# Tuning a minibinder against a HEAT repeat protein

The target is a HEAT repeat protein from *Fluviicoccus keumensis*.

Target sequence: MKGMIVMSMGPFHDGWTTDDVEAVIARREPHELLYVPIVASLNAADCPPGWAEGICVRLAAHADPQVRGNALMGFGHIARTCGALDMAVVGPLLAAGRMDPDPHVKAQADEACGDIRVFMGVEL

Starting binder: GERKEFNKILKEALSLMFKNKVPSPKQFKVLRMLNQMFKKGYSLDEIKEEFKKWLEEYKKENQ

Predicted structure:
């Protein structure tokens, strides 16, 4: 069942669904994609289990540092709201992000690691 | 619970900050500040008050 999400940001307007996220990803515009992990992760609890994590995983190695940094930030939001992540997949992505040359990506990876430590009890 | 209510505060803050703008480092710093306050055990009322102060300053800068 697709729930309508009340949140507006970038190309997303109140009432968007997971299908709208796939449509934005398919357009491949970095100036739109940077919003995808934000809206997905902050609404993870209202979406199917694992969906928001999967979205962030797909974008975590994107060439645009705003896109990949926001994807890493998304893991922190999911940890806080859902209390679970597949750390075998997410852990290496966060490790790479903490070593990223881009300061935005580094900051977001560090914050997400802190969130995971606090909300899931997992050390990275 | 508290995590869910904090999440609502973040969603409102981000929606306001990024509705018509590409995110900037300053705006992500505000998000991190609110998140750090929550992790350090600040109450939701304290977090809302701090965001309200930021919002008042943001409005002055955009006059």
């Amino acid at each position: 069942m697709k729930g309508m999400i009340v949140m507006s940001m970038g190309p997303f307007h109140d009432g968007w669904t997971t299908d709208d996220v796939e449509a934005v990803i398919a357009r491949r515009e970095p100036h739109e994609l940077l919003y995808v992990p934000i809206v997905a992760s902050l609404n993870a609890a209202d979406c199917p289990p694992g969906w928001a994590e999967g979205i962030c995983v797909r974008l975590a190695a994107h060439a645009d540092p705003q896109v990949r940094g926001n994807a890493l930030m998304g893991f922190g939001h999911i940890a806080r709201t859902c209390g679970a992540l597949d750390m075998a997949v997410v852990g290496p992505l966060l490790a790479a992000g903490r070593m990223d040359p881009d300061p935005h990506v580094k900051a977001q990876a560090d914050e997400a690691c802190g969130d995971i430590r606090v909300f899931m009890g997992v050390e990275l | 619970g508290e995590r869910k209510e904090f999440n609502k505060i973040l969603k409102e803050a981000l929606s306001l900050m990024f509705k018509n703008k590409v995110p900037s480092p300053k705006q992500f710093k505000v998000l991190r500040m609110l998140n750090q306050m929550f992790k350090k055990g600040y109450s939701l009322d304290e977090i809302k008050e701090e965001f309200k102060k930021w919002l008042e300053e943001y409005k002055k800068e955009n006059q």

All structures and binding outcomes here are computational predictions, and none has been measured in an assay.

## Contacts along both binder helices

With N7S/F28W, the binder is predicted to grip the target better than the starting design. In helix 2, W28 keeps the phenylalanine's contacts with target N70, M73 and H104, reaches I38 and hydrogen-bonds to Q66. Tryptophan offers a larger ring and an NH donor, which plausibly suit this partly polar patch. In helix 1, S7 retains a hydrogen bond to target R80 but gives up the asparagine's contacts with T81 and the L42 backbone. Neither substitution can be credited alone, and the pair becomes the baseline, the design on which further variants are built.

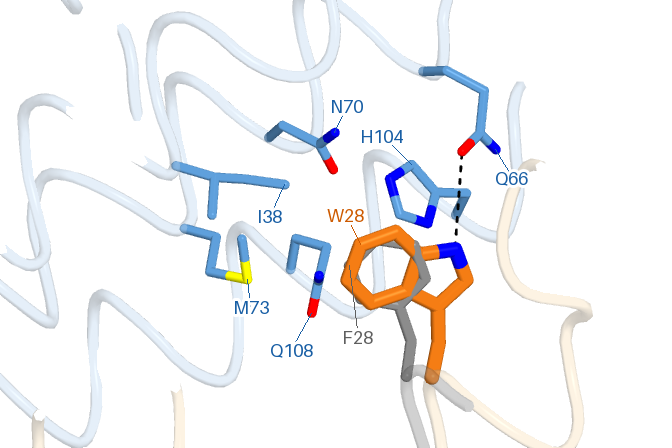
F28W beside target I38, Q66, N70, M73 and H104, with the old side chain gray, the new one orange and target residues blue. Dashes in these pictures mark polar contacts in a single prediction; the discussion ignores those that don't recur across predictions.

S7Y/W28E is expected to weaken the complex greatly. The variant has no reliable modelled placement, so only the old contacts offer clues. Tyrosine may crowd the site where serine bonds to target R80, while glutamate replaces the ring lying against target I38 and M73 with a charge that is costly to bury. The baseline stays.

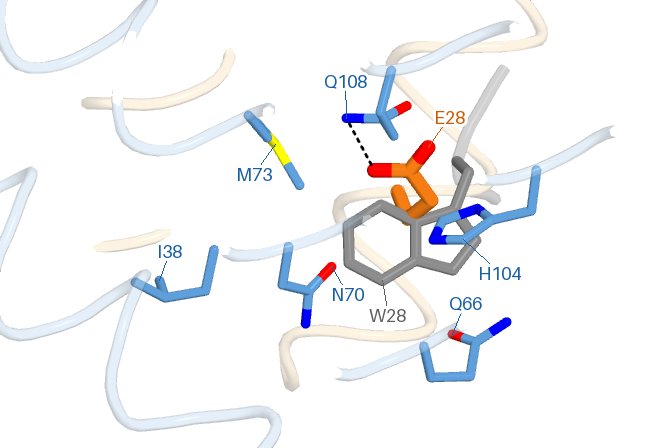
W28E among target I38, Q66, N70, M73 and H104.

K4W/F18M is a probable impairment, and a large one. In the baseline's helix 1, K4 rests against target A45 and forms a salt bridge with D46, while binder F18 meets target Y35. Tryptophan cannot make that salt bridge, and methionine lacks an aromatic face. Either loss could matter, but the variant's position on the target is too uncertain to tell. Both substitutions are dropped.

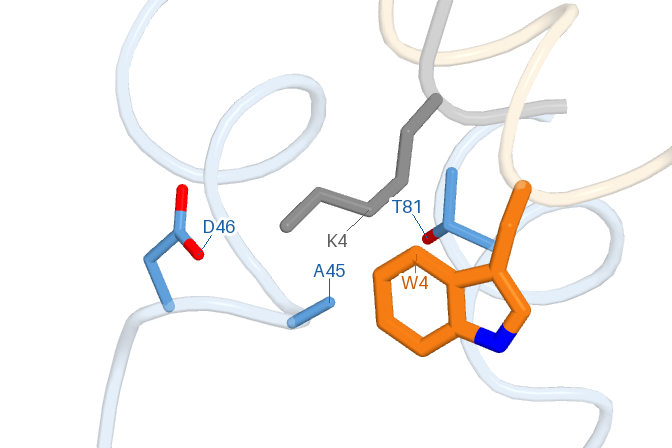
K4W near target A45, D46 and T81.

Relative to the baseline, S24P improves predicted binding. Serine at the start of helix 2 has no consistent target contact, whereas proline just brushes target L34, Y35 and Q66. Binder W28 also gains target L34 and Y35, and binder F18 gains target G10. Proline restricts the backbone and often fits a helix's first turn, so it may help by settling nearby side chains against the target. P24 joins the baseline.

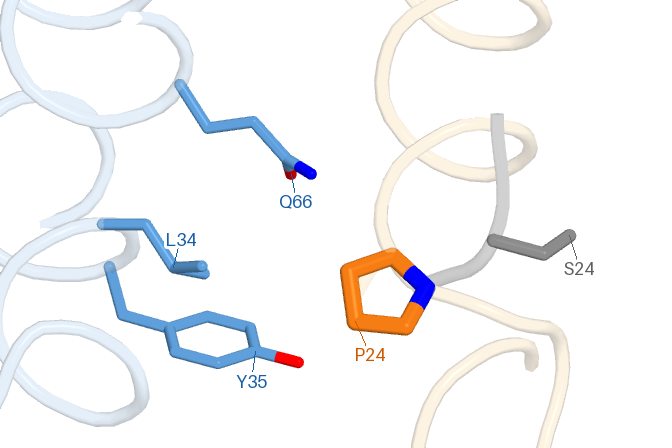
S24P near target L34, Y35 and Q66, with the old binder laid onto the new pose.

## The target-facing side of helix 2

For L31E, the computed verdict is strongly unfavorable. Leucine lies against target M73, a natural hydrophobic pairing. Glutamate still touches M73 and also reaches target H77, while binder R32 loses its close fit against target A107 and Q108. The likely cost is removing a carboxylate from water, which an added contact need not repay. L31 stays.

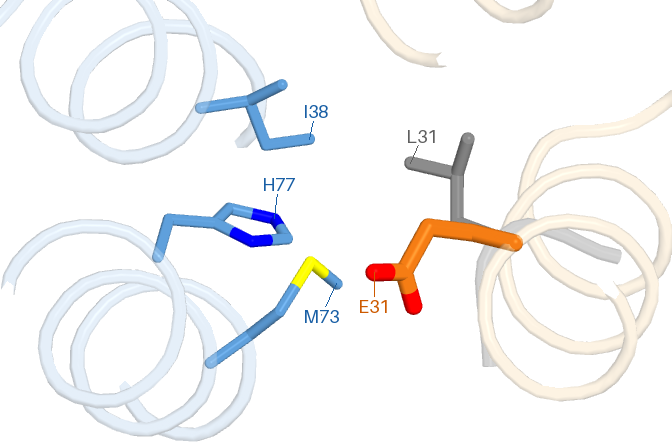
L31E beside target I38, M73 and H77.

With N35W, the modelled grip on the target is far worse. The asparagine hydrogen-bonds to target E111 and D115, its compact amide acting as a donor to the acids. No dependable arrangement emerges for the variant, but a bulky indole probably cannot reproduce that geometry. The baseline keeps N35.

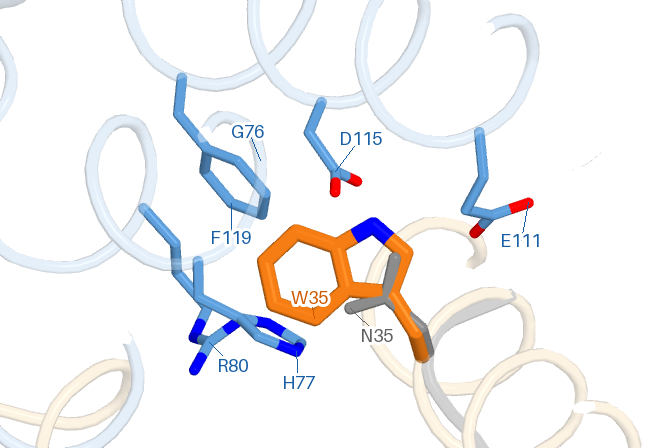
N35W laid onto the earlier design's pose, near target H77, R80, E111, D115 and F119.

F6W/P24F is expected to weaken the complex severely, and is discarded. In the baseline, F6 of helix 1 leans on target R80, and binder P24 grazes target L34, Y35 and Q66. Both substitutions add bulk, and the second removes the proline that helped earlier. Crowding or a looser start to helix 2 could be responsible, though the new contacts cannot be assigned with confidence.

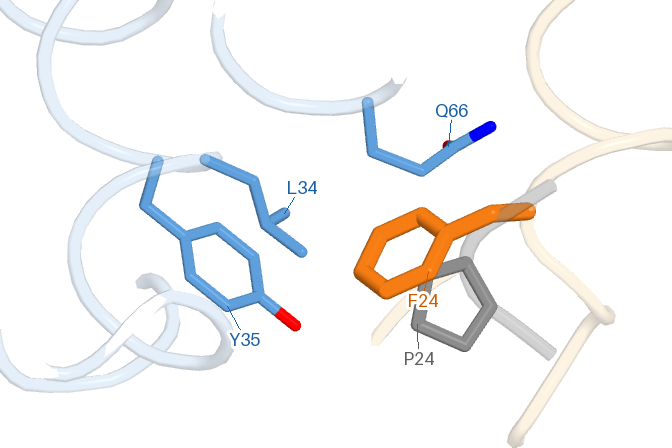
P24F beside target L34, Y35 and Q66.

## Along helix 1

F18Y/K19P is a probable impairment. Near the end of helix 1, F18 nestles between target Y35 and the target loop residues S8, M9 and G10. Tyrosine keeps only G10 and Y35, and proline loses the lysine's faint contact with S8. The hydrogen bond from binder S15 to the target S8 backbone also disappears. Proline lacks the backbone NH needed late in a helix and may distort this end, although the tyrosine hydroxyl could also contribute. Neither is kept.

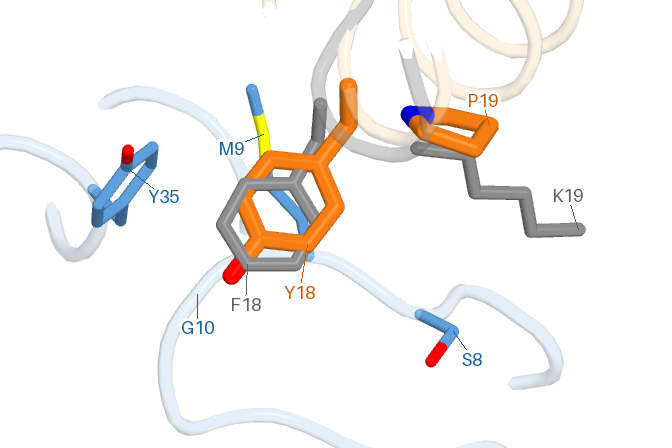
F18Y/K19P beside target S8, M9, G10 and Y35.

L14M does essentially nothing to predicted binding. Leucine touches target M9, and the longer, more flexible methionine extends to Y35 and I38 as well. Both seem to suit this hydrophobic patch, and the wider reach brings no evident benefit. The baseline retains L14.

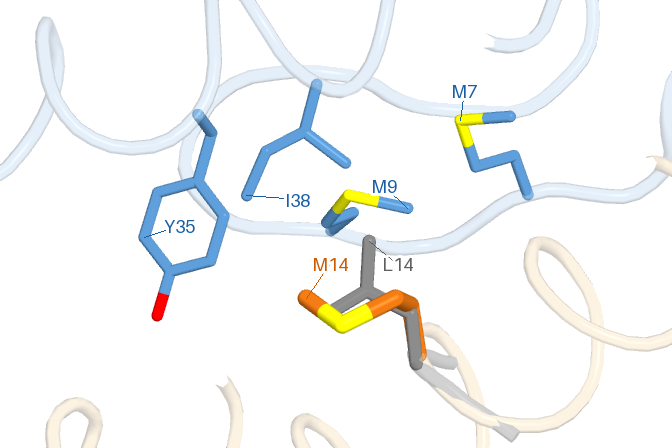
L14M among target M7, M9, Y35 and I38.

For R3K/F6M, the predicted effect is favorable. At the start of helix 1, lysine lies against target R80 and F119 as arginine does, and the hydrogen bond with R80 now uses the binder's backbone rather than the target's. M6 preserves the phenylalanine's contact with R80, and binder S7 gains target L42. Slimmer side chains may let the helix seat more comfortably, but such small contact changes do not clearly explain the gain. Both substitutions enter the baseline.

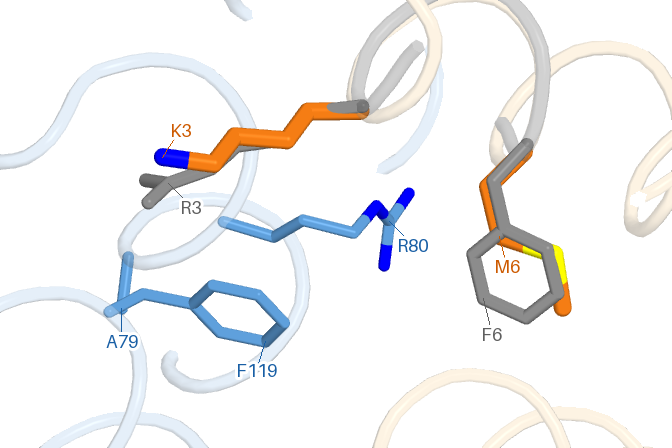
R3K/F6M near target A79, R80 and F119.

## Around target M73, R80 and E111

With S7E/L31R, the binder is predicted to hold the target far less well, and it cannot be placed reliably. Glutamate might seem a good partner for target R80, but it must fit where the small serine sits against target L42. Arginine brings a charge to the leucine's site on target M73. Together with L31E, this suggests that position 31 dislikes either charge, although S7E may share the blame. The baseline is unchanged.

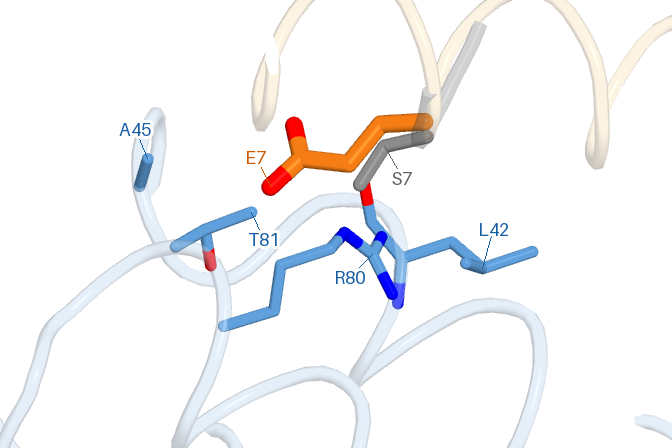
S7E laid onto the earlier design's pose, near target L42, A45, R80 and T81.

K39R is expected to leave the complex about as stable as before. At this helix 2 position, both side chains form salt bridges with target E111 and D115 and hydrogen-bond to the E111 backbone. Arginine trades contact with target F119 for G114. The shared positive charge is probably what this acidic patch needs, and K39 remains.

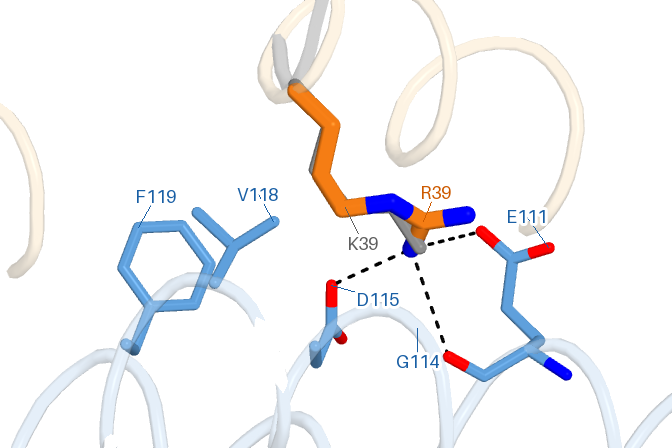
K39R beside target E111, G114, D115, V118 and F119.

## Target loop and helix surfaces

F18M/P25L probably impairs binding by a wide margin, and is set aside. It removes the binder ring that meets target S8, M9, G10 and Y35, along with a proline early in helix 2 that skims target Q66. The variant yields no trustworthy bound structure. Both variants containing F18M fare badly, which suggests a need for an aromatic residue, but neither tests that substitution alone.

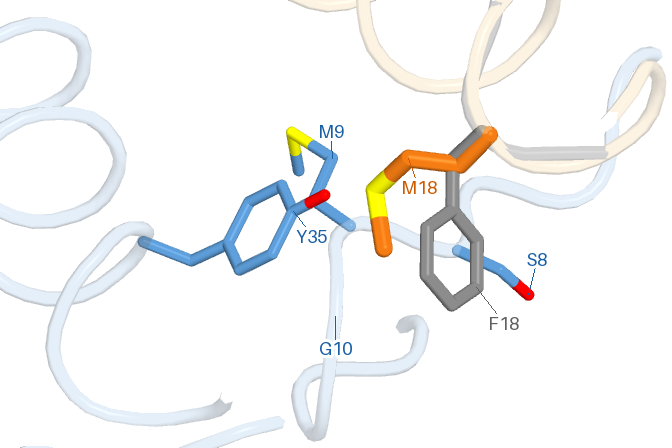
F18M laid onto the earlier design's pose, near target S8, M9, G10 and Y35.

Compared with the baseline, R32S sharply reduces predicted binding. From helix 2, arginine stretches across target A107, Q108 and E111 and hydrogen-bonds to Q108. Serine makes a hydrogen bond to E111 but covers little of that surface, and binder Q36 and K39 each lose part of their interaction with E111. Arginine's length and charge may therefore support its neighbors too. R32 is retained.

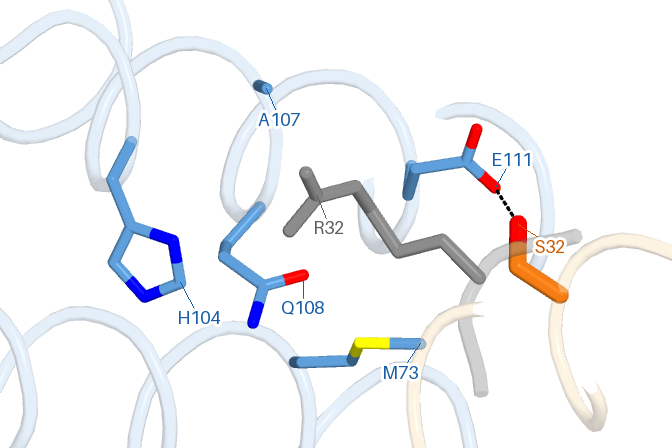
R32S near target A107, Q108 and E111.

For L10V/L14M, the computed call is strongly unfavorable, so both helix 1 leucines stay. Valine still touches target L42, while M14 keeps target M9 but loses Y35. Elsewhere, binder S7, K11 and K19 lose contacts with target L42, M9 and V6, respectively. Because L14M alone is neutral on an earlier baseline, suspicion falls on valine, which is shorter than leucine and less suited to a helix. A joint effect remains possible.

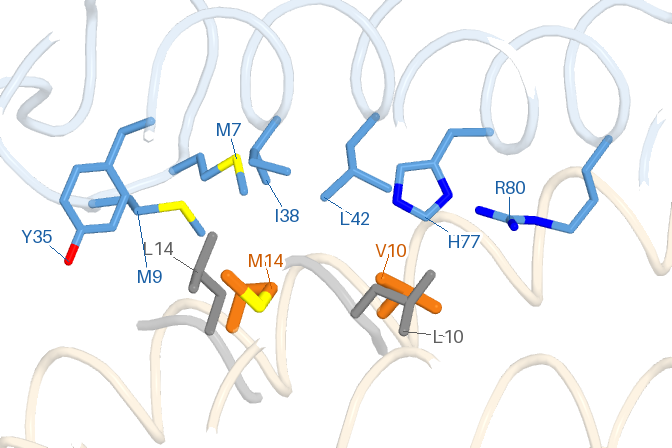
L10V/L14M among target M7, M9, Y35, I38 and L42.

With E12D/F18W, the predicted grip is about the same. In helix 1, the shorter aspartate loses the glutamate's contact with target M7, and binder K11 shifts from target M9 to M7. Tryptophan keeps the phenylalanine's contacts with target M9, G10 and Y35, though not S8. A larger ring appears tolerable here, at least alongside D12, but the pair is not carried forward.

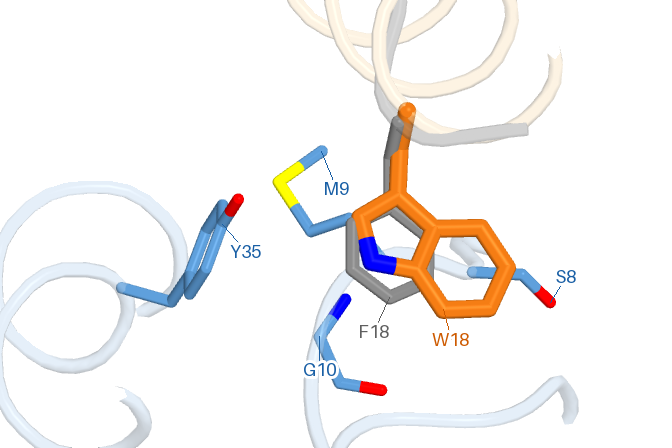
F18W beside target S8, M9, G10 and Y35.

## The interface as a whole

The best design carries R3K/F6M/N7S/S24P/F28W. It is predicted to bind far better than the starting design, and its interface is modelled with confidence.

Final binder: GEKKEMSKILKEALSLMFKNKVPPPKQWKVLRMLNQMFKKGYSLDEIKEEFKKWLEEYKKENQ

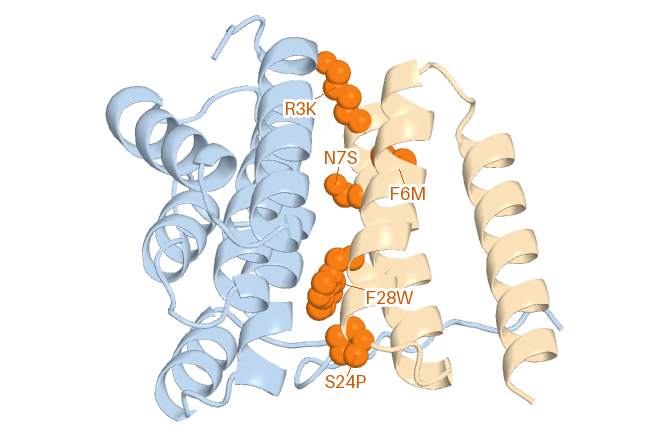
The final complex, with the target pale blue, the binder pale orange and side chains that differ from the start as orange spheres.

On binder helix 1, the predictions favor an aromatic residue at position 18 against target Y35 and the S8 to G10 loop, leucine at 10 against target L42, and a hydrophobic side chain at 14 against target M9. Around target R80, they favor binder K3 and M6 with a small S7, although these are only tested in pairs.

On helix 2, they favor proline at 24, tryptophan at 28 among target L34, Y35, Q66, N70 and H104, and a nonpolar residue at 31 against target M73. The target's polar stretch of Q108, E111 and D115 is best matched by a long arginine at 32, a compact hydrogen-bond donor at 35 and a positive charge at 39.

The clearest things to avoid, each tested alone, are glutamate at 31, serine at 32 and tryptophan at 35. Paired substitutions also caution against charge at 28, large residues at 7, valine at 10, methionine at 18 and proline at 19. Touching more of the target does not by itself improve predicted binding, and side chains whose size and polarity match the local surface tend to fare best.